# Nanobody recognition of a phage head closure protein

The target was a phage head closure protein from Hyphomicrobiales, and the sequence used may represent a single domain of it. Its binding site consisted of strands, where acidic side chains lay beside a small nonpolar patch, and of nearby loops carrying both kinds of charge.

Target sequence: MTVFFIDPGRFRAPLALDVADLEPDGAGGLTGGWTETASFYGRVEPVAAGPRFAGDQFLEDTTHRITIRHRADVKAGMRLRKAGRHFAILSVHDPDESGRYLVCLAREEQL

Starting nanobody: DVQLQASGGGSVQAGGSLRLSCVASQNITDDMALGWYRQVPGSQRERVALIYRENIIYAGSVEGRFTISRDNAKNSIYLQMNNLKPEDSAVYYCRAILGIAYWGQGTQVTVSS

Modelled complex:
Amino acid sequence: MTVFFIDPGRFRAPLALDVADLEPDGAGGLTGGWTETASFYGRVEPVAAGPRFAGDQFLEDTTHRITIRHRADVKAGMRLRKAGRHFAILSVHDPDESGRYLVCLAREEQL
Amino acid sequence: DVQLQASGGGSVQAGGSLRLSCVASQNITDDMALGWYRQVPGSQRERVALIYRENIIYAGSVEGRFTISRDNAKNSIYLQMNNLKPEDSAVYYCRAILGIAYWGQGTQVTVSS
């Protein structure tokens, strides 16, 4: 059994938290961008490729794990942004149920 | 869809105050990002203030003078504007964002020097 440590001293990446901000495009679809709602620090880690089982289907799109201090406003469907890099949040969970941290599983998107 | 109606604009001397109100047709929830934007003719709309849960963001030019607030029970968003300057003259719009963004009708604010 491996004991996981979260070191908040490694939360050094400045992050913006964005919500989707979509408008009709005039052709029956939606177009739009994002609106920043908060900023904070976190740790951005690439997810290593490895074997997956069918039960981990949602992890197939994950490119990064982003760890932050616990907060109520971060949800799947939002985006984290670091210096021009964009990370769509796929899921959010409390990794040790302590109420101190959140882990965001994210997919980095091309601009 | 959410309809938004802004009111409270008018003419005021520099240094004065106005309070803008915006009423939504549907319940406002904590999941919505709510904001005030303004537009001078010939320019793009610019964000003046945004509120999302406990987070509030102001444009630098209005920080310390303007206060955004919300009252979910009244389906309302407010902008208290103090120490108004002529450069604050614009049409002000409220906006609600929950995936899809909704704009209110504008209200004119005119600040005389």

All structures and binding outcomes here were computed rather than measured, and may be mistaken. Residues are numbered sequentially along each chain, not by an antibody convention. Each variant carried one edit to the current lead, the best design up to that point.

## 1. L50Y

L50, in the nanobody's CDR2, rested against target T35 and T37. Replacing it with tyrosine gave a far poorer predicted binder, and the starting design remained the current lead. The variant could not be placed reliably on the target. The space beside the two threonines may have been too tight for an aromatic ring.

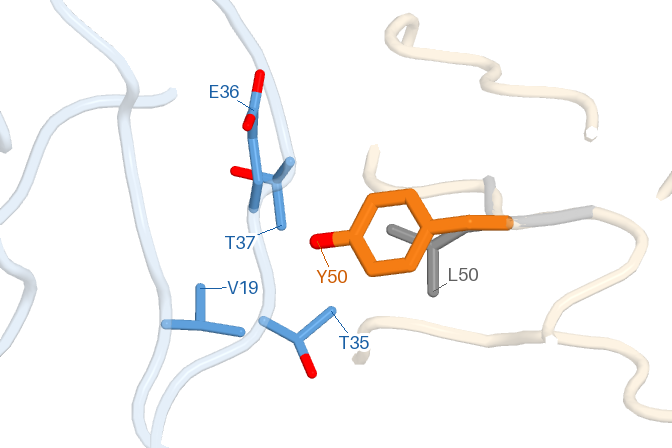
L50Y laid onto the earlier design's pose, with the old side chain gray, the new one orange and target V19, T35, E36 and T37 blue. These views use one predicted model apiece and draw its polar contacts as dashes; only those that persist from model to model count as bonds in the text.

## 2. A101H

In CDR3, A101 formed a backbone-to-backbone hydrogen bond with target L22. Histidine here left the score about level and was not kept. It preserved that bond, lay against target D21, L22 and E23, and hydrogen-bonded to both acids. Elsewhere, binder R95 lost its salt bridge to target E23 and binder L50 lost contact with target T35, so gains and losses may have cancelled.

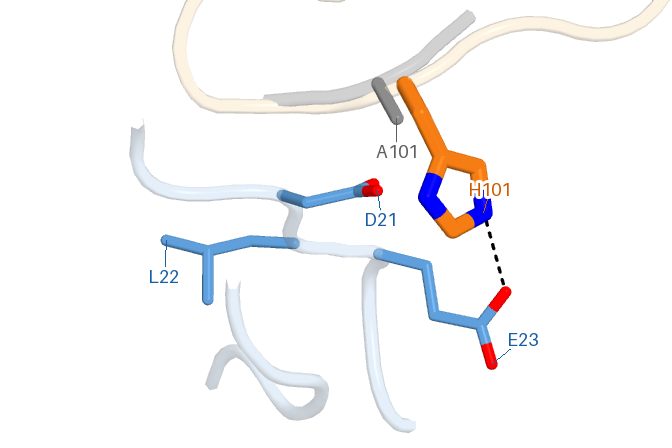
A101H beside target D21, L22 and E23.

## 3. Y52R

Y52 of CDR2 covered the patch formed by target V19, T37 and M78. The arginine variant was superior by the score and became the current lead. R52 touched the same residues and added a hydrogen bond to the backbone of target D73. Arginine probably suited the position because its aliphatic stem could cover the patch while its polar tip reached the loop.

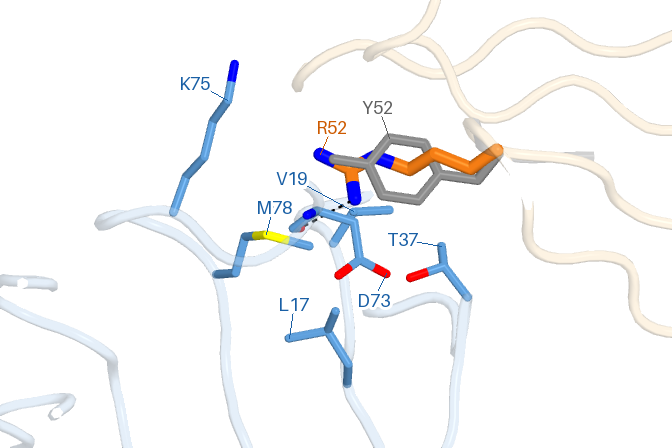
Y52R with target L17, V19, T37, D73, K75 and M78.

## 4. G99Y

The main chain of G99, in CDR3, hydrogen-bonded to that of target L22. With tyrosine in its place, the design was far inferior by the score, and glycine stayed. The backbone bond persisted and the ring met target A20, so the contacts did not explain the loss.

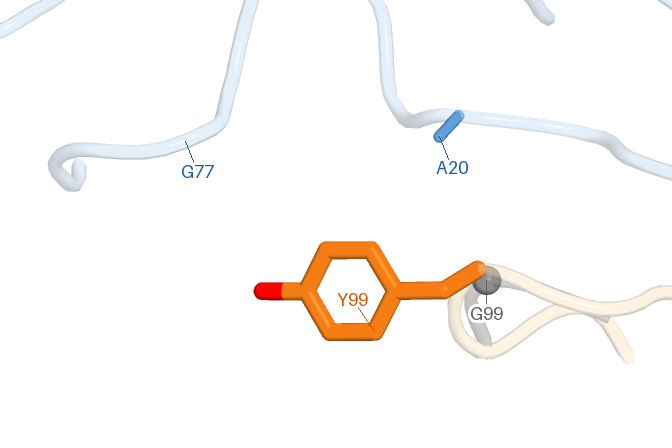
G99Y near target A20 and G77.

## 5. I57L

I57, a CDR2 residue lying against target T37, was exchanged for its isomer leucine. Predicted binding was essentially unchanged, and the current lead stood. L57 touched target E36 as well as T37, and the two similarly sized aliphatic side chains seemed to serve equally well.

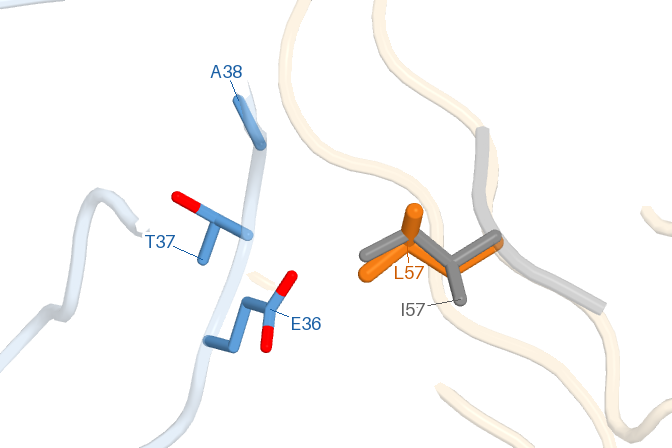
I57L alongside target E36, T37 and A38.

## 6. A101I

This edit put isoleucine at binder position 101, where alanine paired with the backbone of target L22. The result was a much poorer predicted binder and was set aside. No dependable binding arrangement emerged. Unlike histidine, isoleucine branches at its β-carbon, and bulk so near the main chain may have hindered the pairing.

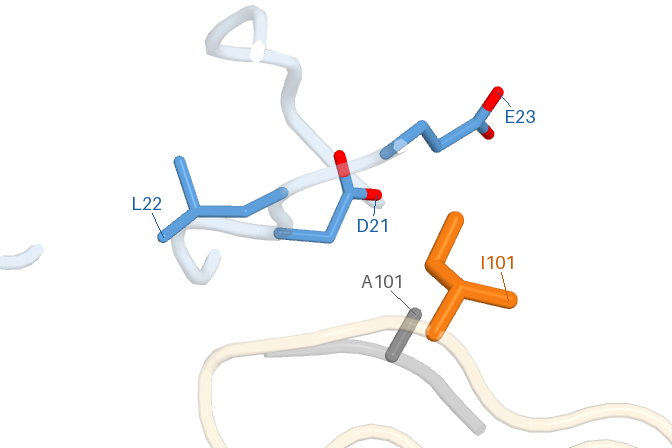
A101I with target D21, L22 and E23.

## 7. D31E

In the current lead, D31 of CDR1 formed a salt bridge with target K75. Lengthening it to glutamate made little difference to the score, so aspartate was retained. E31 kept the bridge and also leaned on the lysine, suggesting that either acid could reach this flexible partner.

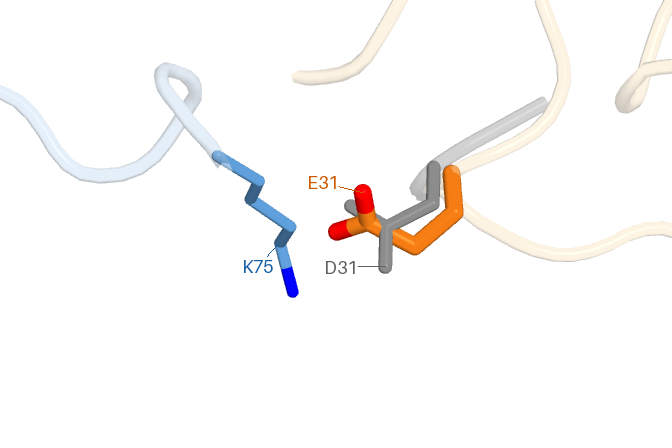
D31E and target K75.

## 8. I97N

I97 of CDR3 sat against target D21 and T35. Asparagine proved far inferior by the score and was not carried forward. The modelled complex was too uncertain for its contacts to be read. A small polar amide may have been unable to replace the close nonpolar fit of isoleucine.

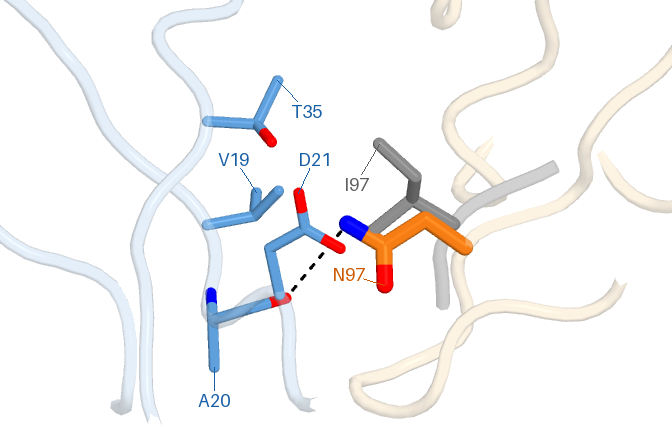
I97N with target V19, A20, D21 and T35.

## 9. I97Y

The same isoleucine, in contact with target D21 and T35, was next changed to tyrosine. This variant was a far poorer predicted binder, and I97 remained. Its placement on the target was also uncertain. Taken with asparagine, it suggested a position sensitive to both shape and polarity.

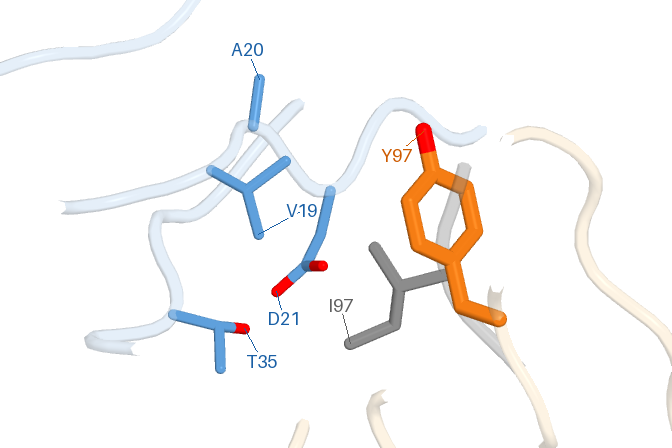
I97Y with target V19, A20, D21 and T35.

## 10. R52S

Binder R52 spanned target V19, T37 and M78 and bonded to the backbone of D73. Shortening it to serine made the design far inferior by the score, so arginine was kept. S52 reached only T37, although binder Y102 gained a contact with target P24. Since tyrosine and arginine had both covered the nonpolar patch, uncovering it probably added to the cost of losing the hydrogen bond.

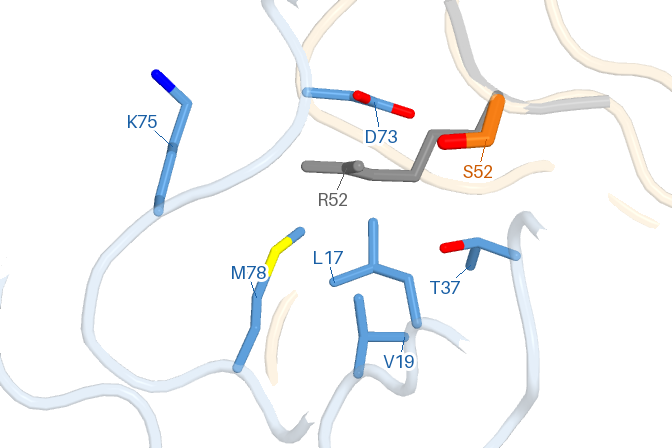
R52S with target L17, V19, T37, D73, K75 and M78.

## 11. G99R

Arginine replaced binder G99, whose contact was its backbone bond to target L22. The variant scored about the same as the current lead and was not adopted. R99 maintained the bond and lay along target A20 and L22. Glycine was evidently not required, and a flexible side chain may have been easier to accommodate than tyrosine's rigid ring.

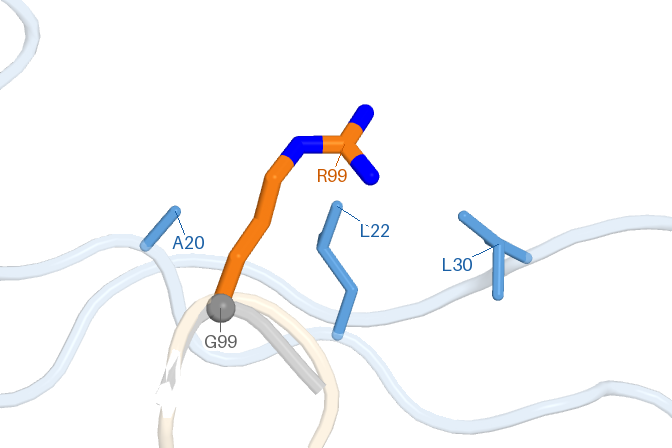
G99R beside target A20, L22 and L30.

## 12. R95K

R95 of CDR3 formed salt bridges with target D21 and E23. Lysine yielded a better predicted binder, and the edit joined Y52R in the current lead. K95 bridged both acids, while binder A101 gained a contact with target E23. With the charge conserved, the benefit may have come from a smaller cationic group letting CDR3 settle closer to the strand.

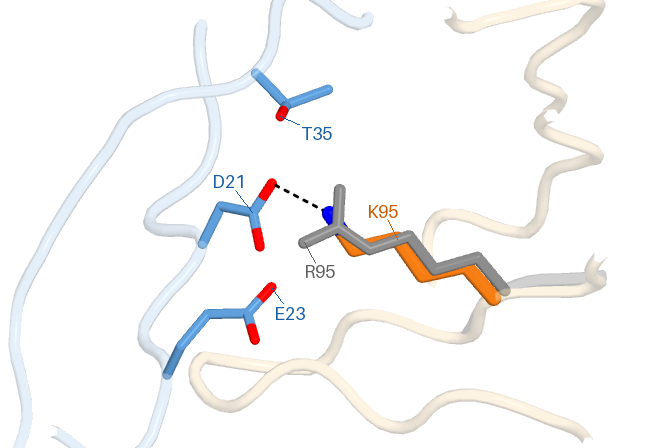
R95K with target D21, E23 and T35.

## 13. D31E

Binder D31 now both rested on target K75 and formed a salt bridge with it, and glutamate was tried in this new background. The score hardly moved, leaving the current lead in place. E31 still touched the lysine but lost the bridge, which hinted that this ion pair contributed little.

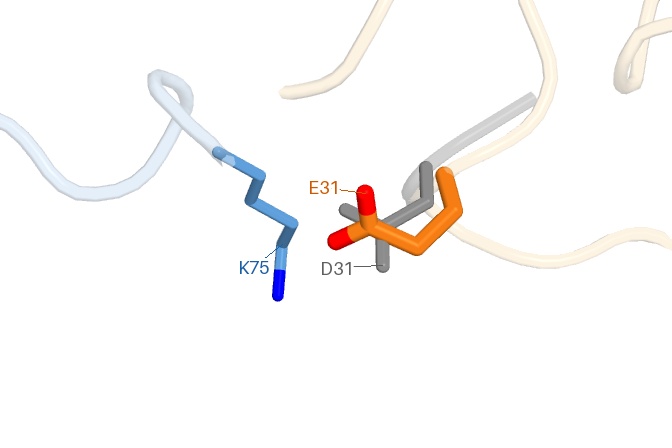
D31E next to target K75.

## 14. R53Q

R53 of CDR2 contacted target D73, with its positive charge close to that of target K75. Glutamine gave neither a better nor a poorer predicted binder and was not retained. Q53 kept the D73 contact and removed the pairing of like charges. Relieving that repulsion was apparently not enough by itself.

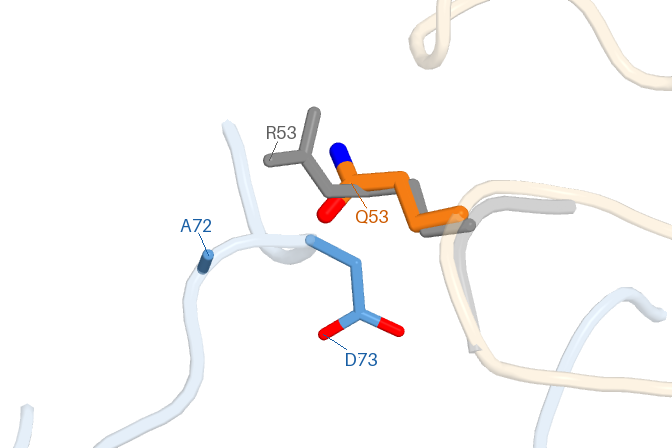
R53Q near target A72 and D73.

## 15. A101T

Binder A101 by now touched target E23 in addition to pairing with the L22 backbone. The threonine variant was inferior by the score, and alanine stayed. T101 preserved both contacts and added a hydrogen bond to target D21, so the contacts alone did not account for the decline. Threonine shares isoleucine's β-branch, which alanine and histidine lack, making that shape a plausible liability.

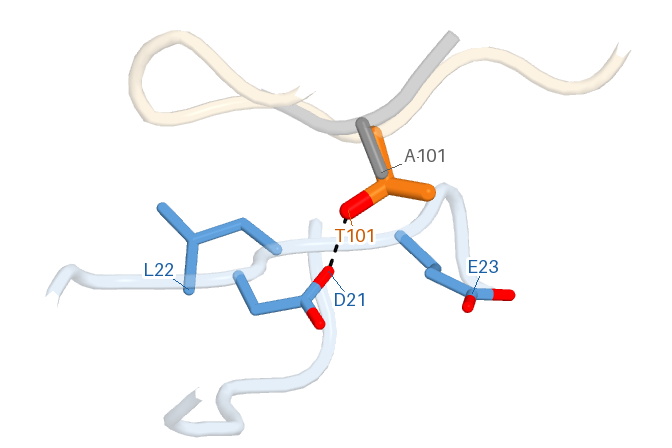
A101T beside target D21, L22 and E23.

## 16. R53Y

Tyrosine was substituted for binder R53, which still lay against target D73 and near the like-charged K75. Superior by the score, this variant became the current lead. Y53 rested on target A72 and D73 and hydrogen-bonded to K75. Because glutamine had removed the charge without benefit, the ring's added contact and the new hydrogen bond were the likelier sources of the gain.

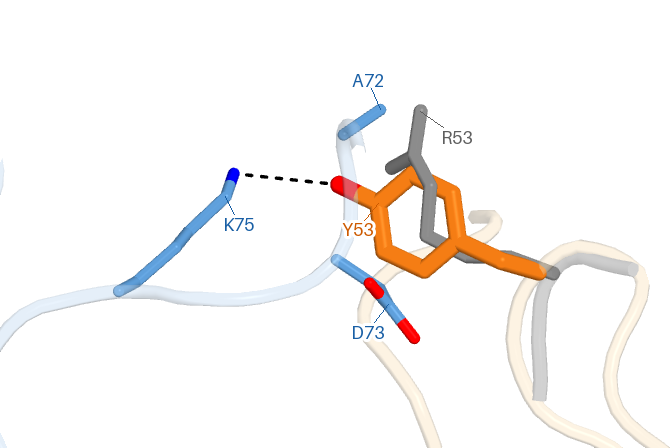
R53Y with target A72, D73 and K75.

## The resulting design

The best design overall was Y52R/R53Y/R95K. It was a far better predicted binder than the starting nanobody, and its interface was modelled with confidence.

Final sequence: DVQLQASGGGSVQAGGSLRLSCVASQNITDDMALGWYRQVPGSQRERVALIRYENIIYAGSVEGRFTISRDNAKNSIYLQMNNLKPEDSAVYYCKAILGIAYWGQGTQVTVSS

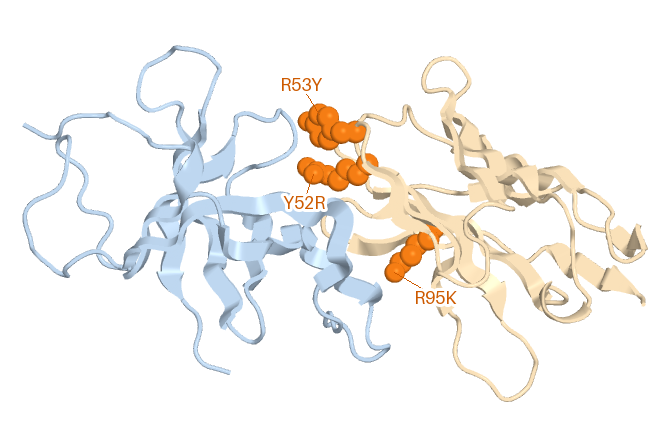
The whole final complex, with the target pale blue, the binder pale orange and the side chains of Y52R/R53Y/R95K as orange spheres.

## What this target wants from a binder

Along the target's acidic strand, the predictions favored a CDR3 that paired with the L22 backbone through binder positions 99 and 101. Lysine was preferred to arginine at binder position 95, although in the final model it bridged only target D21, while framework W103 hydrogen-bonded to target E23. Isoleucine was much the best of the residues tried at position 97.

In CDR2, the predictions favored aliphatic side chains against target T37: leucine at 50, and isoleucine or leucine at 57. Position 52 did best with arginine, long enough to cover target V19 and M78 and bond to the D73 backbone. Position 53 did best with tyrosine, which offered a ring to target A72 and D73 and a hydrogen bond to K75. Binder R47, N55 and I100 also made contacts but, like W103, were never varied.

The predictions argued against tyrosine at binder positions 50, 97 and 99, small polar residues at 52 and 97, and β-branched residues at 101. Extra contacts at 31, 57, 99 and 101 brought no advantage. The favored edits kept a position's existing contacts while adding a hydrogen bond to the target's loop or, apparently, a closer fit against its strand.